The starting design was a 76-residue minibinder that laid its strands and loops across a largely helical surface of its target, the flagellar biosynthesis protein FlgN from Bacillales. All structures and outcomes described here were predicted computationally, not measured by experiment.

Target sequence: MNEYILQIIEILRELIDEHRQLIEYGNAKTTAITANSVETISYISSKEKKSVQRVLELEQRRVFLIGKYMLDQKLTAHRSFKMEKLIQVVYHANEKQQLQAIWLEMSEVIKKLQDINEFNQQLTRMKLEYLHFTQDLLLGPVDEDVTYHRALQGNAYQRSGRFNMKM

Starting binder sequence: SNDNSKYLVIIEFNNGKPKTLVFFSRQDALDFIDESEDFKEVREDLKEEVEELEGDIGDVIVIPSKDVVVYITELL

Here is the predicted structure of the unmutated complex.
Amino acid sequence: MNEYILQIIEILRELIDEHRQLIEYGNAKTTAITANSVETISYISSKEKKSVQRVLELEQRRVFLIGKYMLDQKLTAHRSFKMEKLIQVVYHANEKQQLQAIWLEMSEVIKKLQDINEFNQQLTRMKLEYLHFTQDLLLGPVDEDVTYHRALQGNAYQRSGRFNMKM
Amino acid sequence: SNDNSKYLVIIEFNNGKPKTLVFFSRQDALDFIDESEDFKEVREDLKEEVEELEGDIGDVIVIPSKDVVVYITELL
Repeated sequence: MNEYILQIIEILRELIDEHRQLIEYGNAKTTAITANSVETISYISSKEKKSVQRVLELEQRRVFLIGKYMLDQKLTAHRSFKMEKLIQVVYHANEKQQLQAIWLEMSEVIKKLQDINEFNQQLTRMKLEYLHFTQDLLLGPVDEDVTYHRALQGNAYQRSGRFNMKM
Repeated sequence: SNDNSKYLVIIEFNNGKPKTLVFFSRQDALDFIDESEDFKEVREDLKEEVEELEGDIGDVIVIPSKDVVVYITELL
């Protein structure tokens, strides 16, 4: 078994585990946003940041291992190397089957996490719009730009809006 | 959207002293490639590959040169 392929499979397993953890945090965040629990949202976001840092470290290792495999196999004439191409060029059937299965699983958890994050972003935005609308009705035109229902505005709006603003 | 994507760039020098960089937009990565001396030999190839990056998860770009090997991927 090729040493790089074995290590790539191991890294992909670790990446899947971290993404499943992020999915669990995302589901918990949906509940916390729905309940307007600023303290819980803040706690979950702290856990997410730690998991995202671990994902980044694992991605660094994955990219380096794939690059080394391409150089070792003299495949760099293509310059771009998709995982589907990696599966095609791997010679041993056992390695090919494992890569195909784990890449399918990775793709599934990434999509699920993306869907959860998009939903939480939308939910947060709707709650902020409702609070701003309610503030306008109750207070009238007021140049108070920071703190109506401060716990909800400060944690939910700034964290979600800034992180996903370009999406 | 690809405009919201993050890019991981690893620069491996022949002396074995790699640099790892993360960019929060395609344009930021392109700007850094233009400005850095480290990419001088591979600058145009790098820019082309970053510009044409498809946004598929797991894609890895490898650009070997005389003094450096550059690895690029688009993050989630």

The binder's strand residues L8, I10, T20, V22, Y71 and T73 covered a helical stretch of the target running from L56 to L71, and binder E12 formed a salt bridge with target K68. Binder V60 and V62 made backbone hydrogen bonds to target F81 and R79, respectively, while their side chains rested on the neighbouring helices. The same target loop offered R79 and K82 to the binder's acidic D45, E49, D56 and D59. Binder I57 lay against target W103 and I110, and the terminal L75 and L76 reached target E59, H19 and I110. Each mutant was made from, and compared with, the best design so far, called the incumbent. All replacements were in the binder.

D59->N made the modelled interaction much stronger. The aspartate in this binder loop had only leaned against target K82. Asparagine kept that contact and added hydrogen bonds to target S80 and to the backbone of F81 and K82. An amide can donate hydrogen bonds as well as accept them, which probably suited this exposed stretch of main chain better than a carboxylate did. A few packing contacts with target V63 and L71 lapsed, but the mutant became the incumbent.

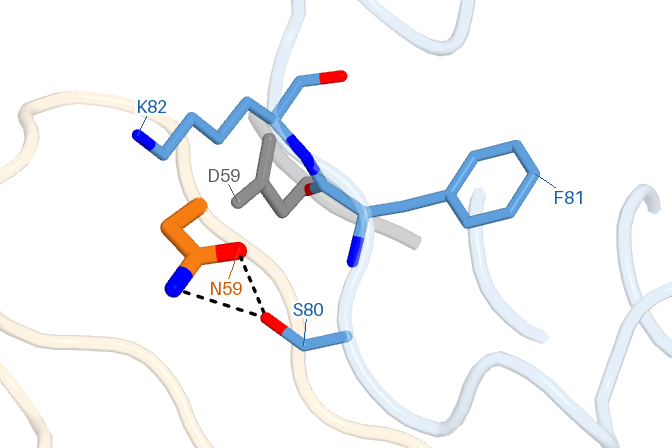
D59->N beside target S80, F81 and K82, with the old side chain in gray, the new one in orange and target residues in blue. Dashes in these pictures mark polar contacts in a single prediction; some don't hold up in repeat predictions, and the text doesn't count them.

K6->Y/V60->F was predicted to be very harmful, and no reliable binding arrangement emerged. Binder K6, in a loop, had no stable contact with the target. V60, however, had fitted against target V63 and I66 while its backbone bonded to F81. An aromatic ring may have been too large to allow both, although the tyrosine could also have contributed.

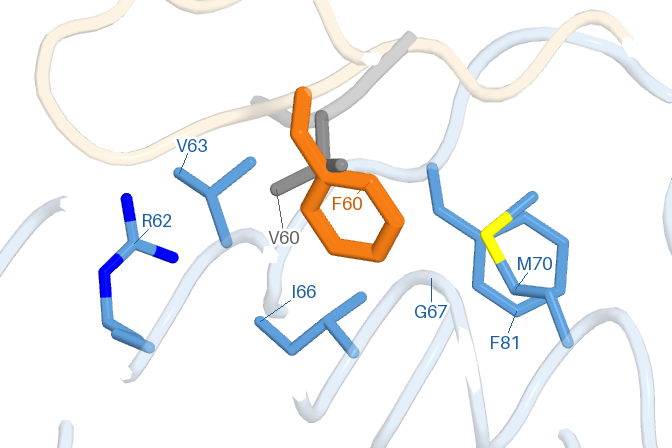
V60->F superposed on the incumbent's pose, near target V63, I66 and F81.

With F24->N/E35->K/V60->L, the modelled interaction became much weaker and the binder's placement uncertain. Neither loop residue F24 nor helix residue E35 had touched the target consistently, leaving V60 as the only established contact altered. Leucine is longer than valine and branches further from the backbone, so it may have fitted poorly against target V63 and I66. The other replacements might instead have disturbed the binder's fold.

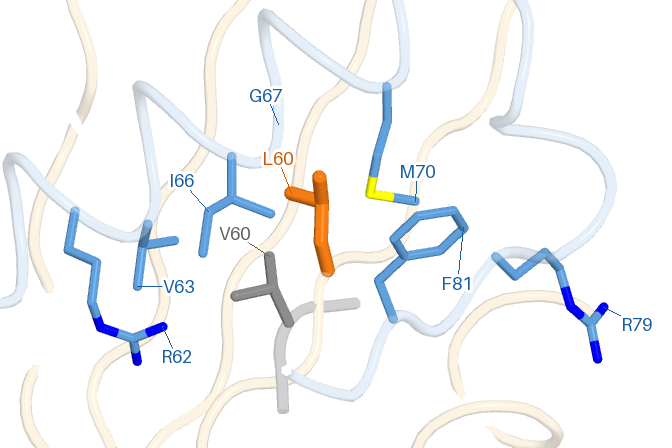
V60->L overlaid on the incumbent's pose, with target V63, I66, R79 and F81.

T20->Q/L75->A/L76->M greatly weakened the modelled interaction. In the binder's second strand, glutamine rested on target Q60 just as threonine had. At the C terminus, alanine scarcely reached target E59, against which L75 had packed, and methionine grazed V55 where L76 had grazed Q114. The binder moved, losing the salt bridge from its E48 to target R79, and the contacts of its I57 with W103 and its V62 with T76. A shorter side chain at 75 may have loosened this end of the interface, but its effect was not isolated.

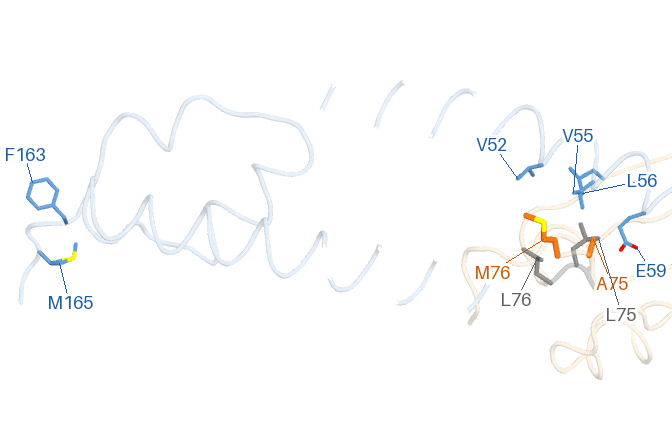
L75->A and L76->M near target V55, L56 and E59.

T20->A/A29->L was predicted to be helpful and supplied the next incumbent. Alanine still touched target Q60, while position 29, in the binder's first helix, made no lasting target contact with either side chain. The hydrogen bond from binder N59 to target S80 disappeared. The contacts thus did not explain the gain; leucine may have improved packing within the binder.

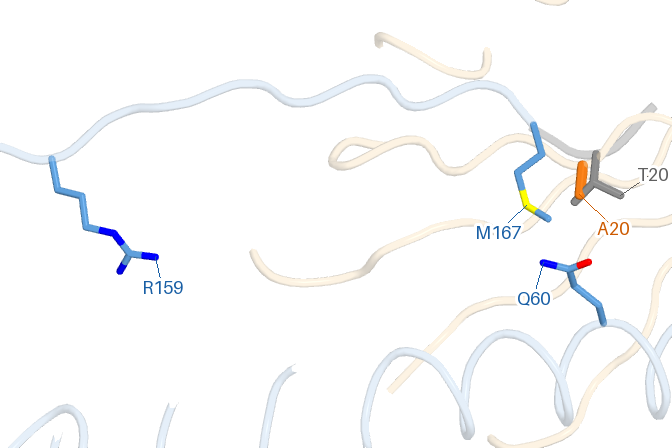
T20->A with target Q60, R159 and M167.

For E12->R/F24->V, the prediction was severe harm, with no dependable docking. E12, in the binder's first strand, had lain against target F64 and paired with K68, whereas binder F24 had only brushed target F163. Arginine would have put a positive charge beside the lysine. Repulsion was therefore a plausible cause, though losing the aromatic ring at 24 might also have mattered.

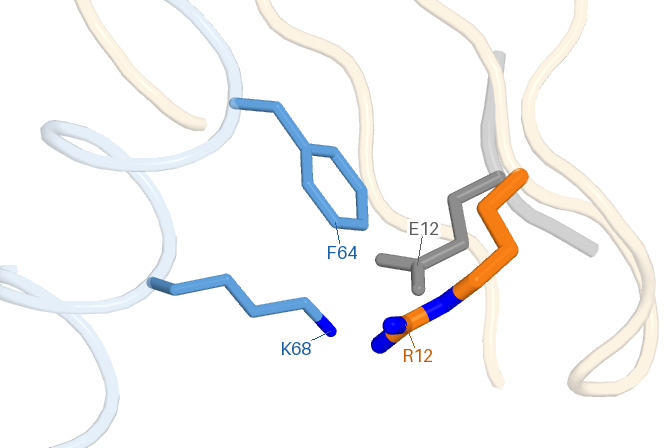
E12->R superposed on the incumbent's pose, beside target F64 and K68.

Y71->F left the modelled interaction essentially unchanged, and was not retained. Both rings, projecting from the binder's fourth strand, covered target F64 and G67. Phenylalanine also reached target L71, while binder N59 stopped packing against target K82. The hydroxyl appeared dispensable on this mostly nonpolar patch, where the target's glycine leaves room for a ring to approach the helix.

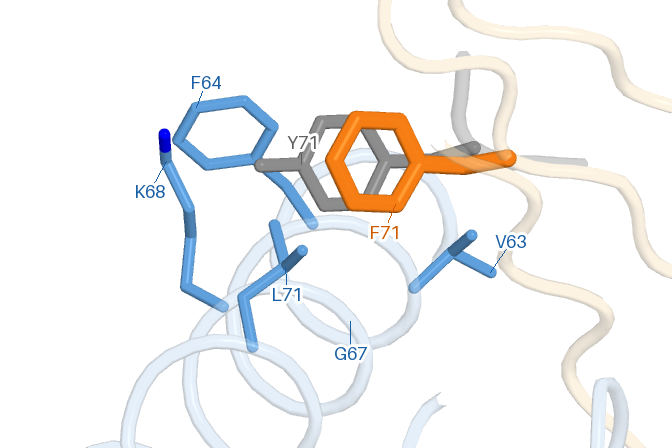
Y71->F against target F64, G67 and L71.

F13->Y was predicted to be harmless, but offered no reason to change the incumbent. Neither aromatic residue at this first-strand position engaged the target steadily. Binder D56 lost its packing and salt bridge with target K82 at no evident cost, suggesting that this ion pair was not essential.

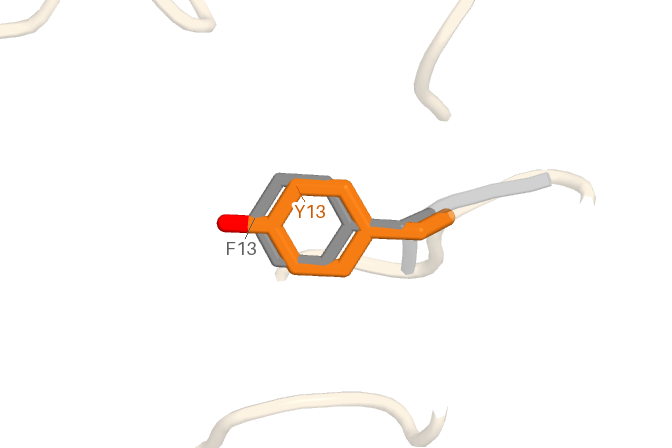
F13->Y, with no target residue close enough to be drawn.

A20->T/V62->P made the modelled interaction far weaker, and no convincing complex was obtained. Binder A20 had touched target Q60. V62, in the third strand, had contacted target G67, M70 and T76 and bonded through its backbone to R79. Proline has no amide hydrogen and tends to break strands, so it was the likelier cause, since threonine merely restored the starting residue.

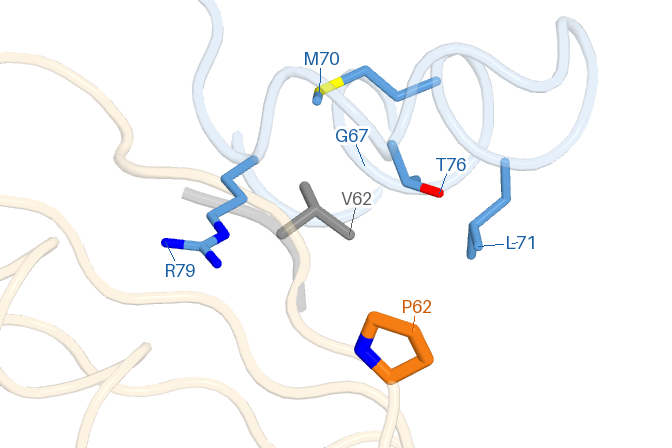
V62->P overlaid on the incumbent's pose, near target G67, M70, T76 and R79.

G58->S/N59->D/V62->I was predicted to do great harm and left the binding position unresolved. The backbone of binder G58 had bonded to target R62, and N59 to the main chain of F81 and K82. Serine may have restricted the loop, aspartate undid the earlier favourable replacement, and isoleucine added bulk where V62 met target G67 and M70. Their separate effects could not be distinguished.

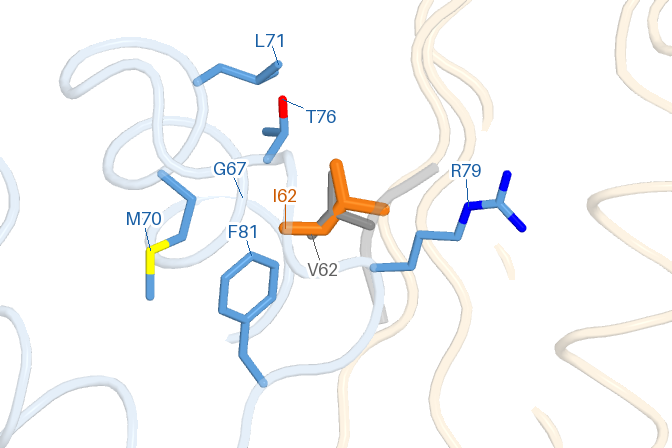
V62->I among target G67, M70, L71, T76 and R79.

N59->D/I63->L/T73->V made the modelled interaction much weaker. The two strand replacements preserved their contacts, leucine with target R79 and valine with target V63. Aspartate stayed against target K82 but exchanged the hydrogen bonds to the F81 and K82 backbone for one to M83. The binder shifted: its L76 gained target L113 and Q114, while its E12, E49 and D56 stopped packing against F64, R79 and K82, respectively. Given the effect of D59->N alone, losing the amide probably accounted for much of the decline.

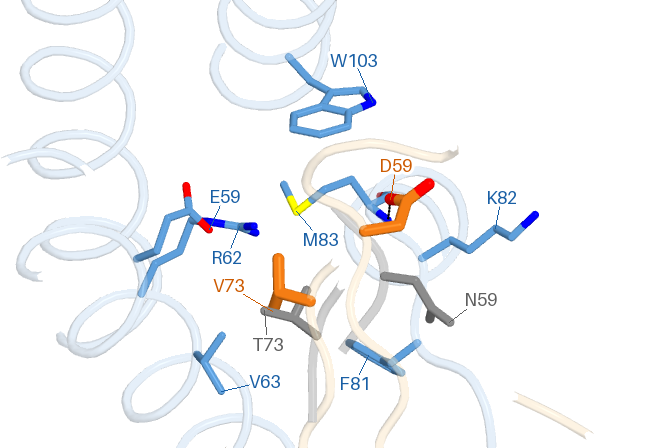
N59->D and T73->V with target V63, F81, K82 and M83.

Under I10->L/V60->I/L75->D, the modelled interaction weakened sharply and no trustworthy pose remained. Binder I10 had packed from the first strand against target Q60 and V63, and leucine altered its shape. Isoleucine enlarged position 60 beside target V63 and I66, while aspartate brought a negative charge to a position facing target E59. Either crowding or repulsion could have been responsible.

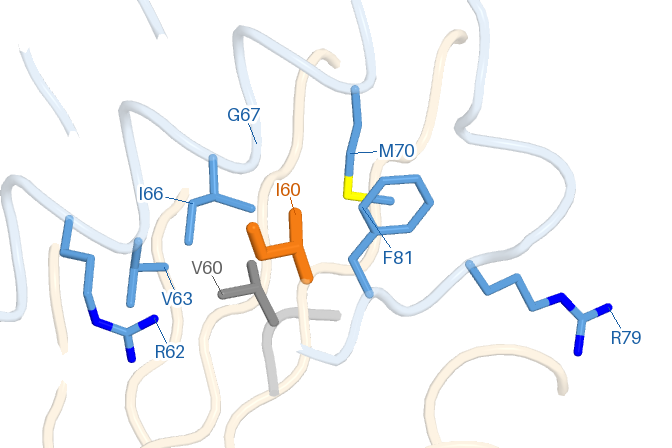
V60->I superposed on the incumbent's pose, near target V63, I66 and F81.

R26->Q was predicted to be neutral, and the incumbent stood. This position in the binder's first helix had no persistent target contact before or after, so its positive charge apparently mattered little.

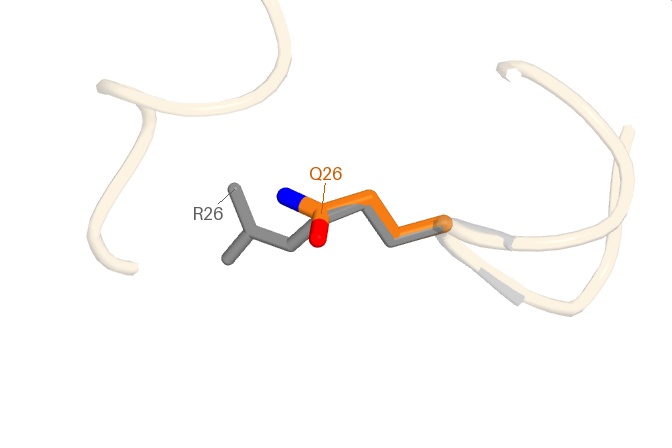
R26->Q, with no target residue near enough to be shown.

E48->K/D56->G weakened the modelled interaction. Binder E48, in the second helix, had formed a salt bridge with target R79, and loop residue D56 another with K82; neither new residue held a steady contact. The binder moved, and its E49 salt bridge and I63 packing with target R79 were lost too. New contacts from binder T73 to target R62 and from L76 to E59 did not compensate. Because the D56 pairing had lapsed harmlessly before, the charge reversal near R79 seemed the likelier cause, although glycine may also have loosened the loop.

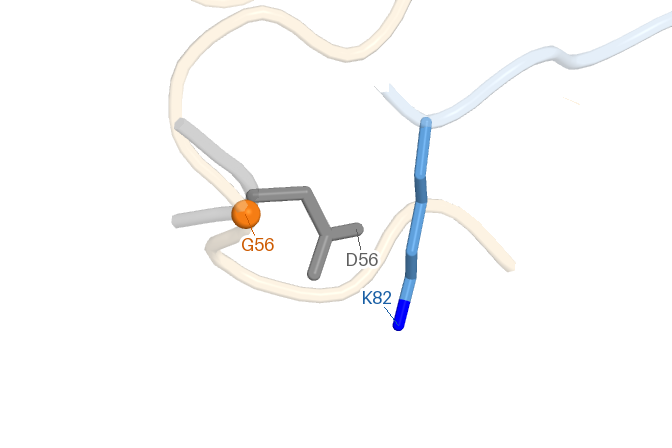
D56->G beside target K82.

A20->T on its own made no appreciable difference to the modelled interaction, so alanine was kept. Both residues touched target Q60, and the only loss was the packing of binder D56 on target K82. This pointed to A29->L as the more likely source of the earlier gain, and to proline as the damaging part of A20->T/V62->P.

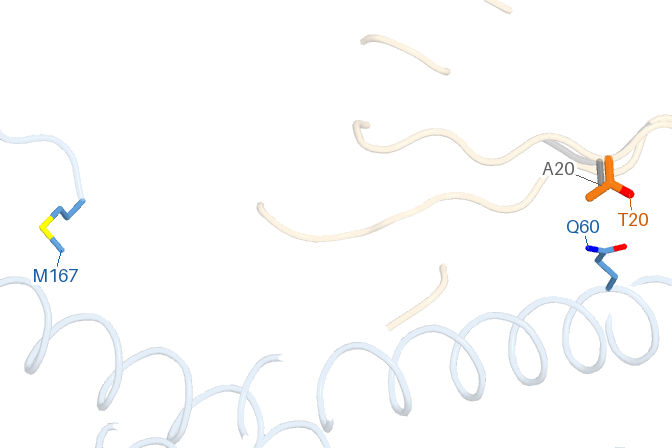
A20->T with target Q60 and M167.

V42->I/V69->I/Y71->F strengthened the modelled interaction, and all three replacements were carried forward. Position 42, in a binder loop, remained without a steady target contact. In the fourth strand, I69 packed against target L71, which valine had hardly reached, and F71 covered target F64 and G67 as tyrosine had. Binder V62 also gained target L71, and N59 recovered its hydrogen bond to S80. As Y71->F alone had been neutral, fuller nonpolar coverage of L71 by isoleucine was a reasonable explanation, though not one tested separately.

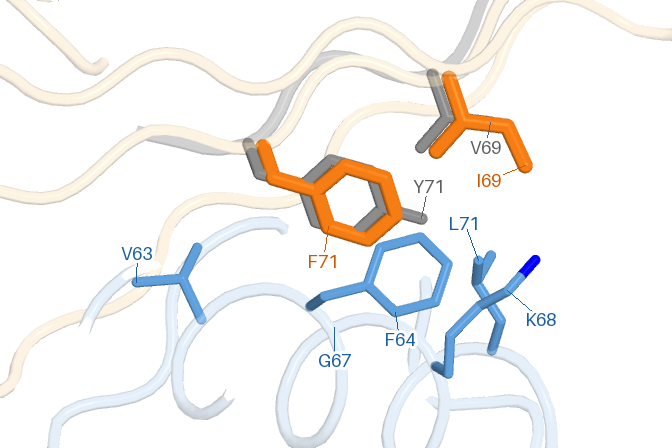
V69->I and Y71->F against target F64, G67 and L71.

I63->A/L75->A was predicted to be highly harmful, and the binder could not be placed with confidence. Its third-strand I63 had lain along target R79, and its L75 against target L56 and E59. Alanine would have stripped most of the nonpolar surface from both sites, and either loss might have sufficed.

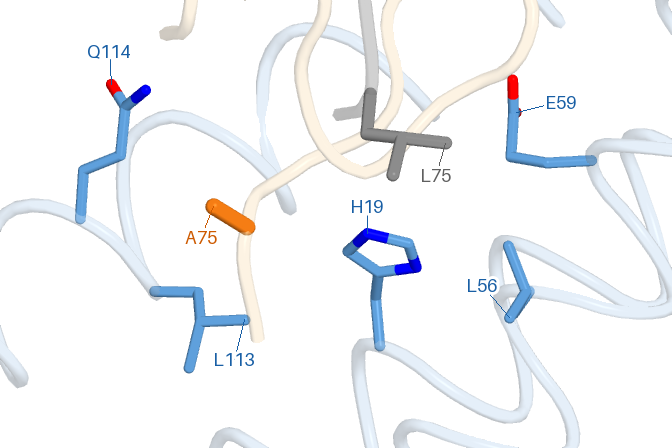
L75->A overlaid on the incumbent's pose, near target H19, L56 and E59.

L8->F/E12->S/V60->L left the modelled interaction far weaker, without a credible binding mode. Phenylalanine enlarged a first-strand residue that had fitted against target E59 and Q60, and serine removed the charge that had paired with target K68. Leucine again lengthened the side chain facing target V63 and I66. Every mutant with a larger residue at 60 had fared badly, which suggested limited space, but each had carried other replacements.

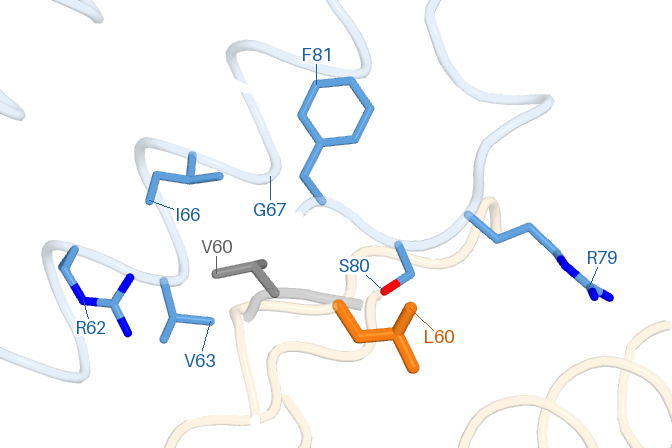
V60->L superposed on the incumbent's pose, near target V63, I66 and F81.

The best design overall differed from the start by T20->A/A29->L/V42->I/D59->N/V69->I/Y71->F. Its interface was modelled with confidence, and its predicted interaction was much stronger than that of the starting design.

Final binder sequence: SNDNSKYLVIIEFNNGKPKALVFFSRQDLLDFIDESEDFKEIREDLKEEVEELEGDIGNVIVIPSKDVIVFITELL

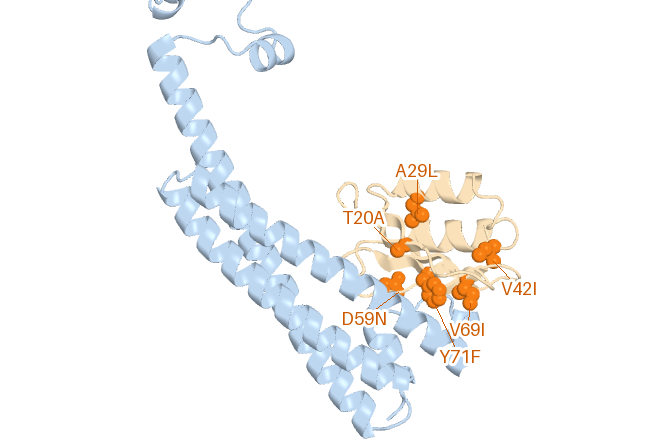
The final complex, with the target in pale blue, the binder in pale orange and the side chains that differ from the start as orange spheres.

Taken together, the predictions favoured a binder that paired its backbone with the target's R79 to K82 loop while covering the adjoining helix with closely fitted nonpolar side chains. The clearest preference was for asparagine over aspartate at binder position 59. Around it, the better designs kept glycine at 58 and valine at 60 and 62, with isoleucines at 10, 57 and 63. They placed isoleucine at 69 against target L71, either aromatic residue at 71 over target F64 and G67, and leucine at 75 against target L56 and E59. Acidic residues were favoured opposite target K68, at binder position 12, and around target R79, at 45, 48 and 49. Positions 13, 20 and 26 tolerated the modest single replacements tried. Judging from mutants with several replacements, the changes to avoid were extra bulk at 60, proline or isoleucine at 62, a small or acidic residue at 75, and positive charge at 12 or 48.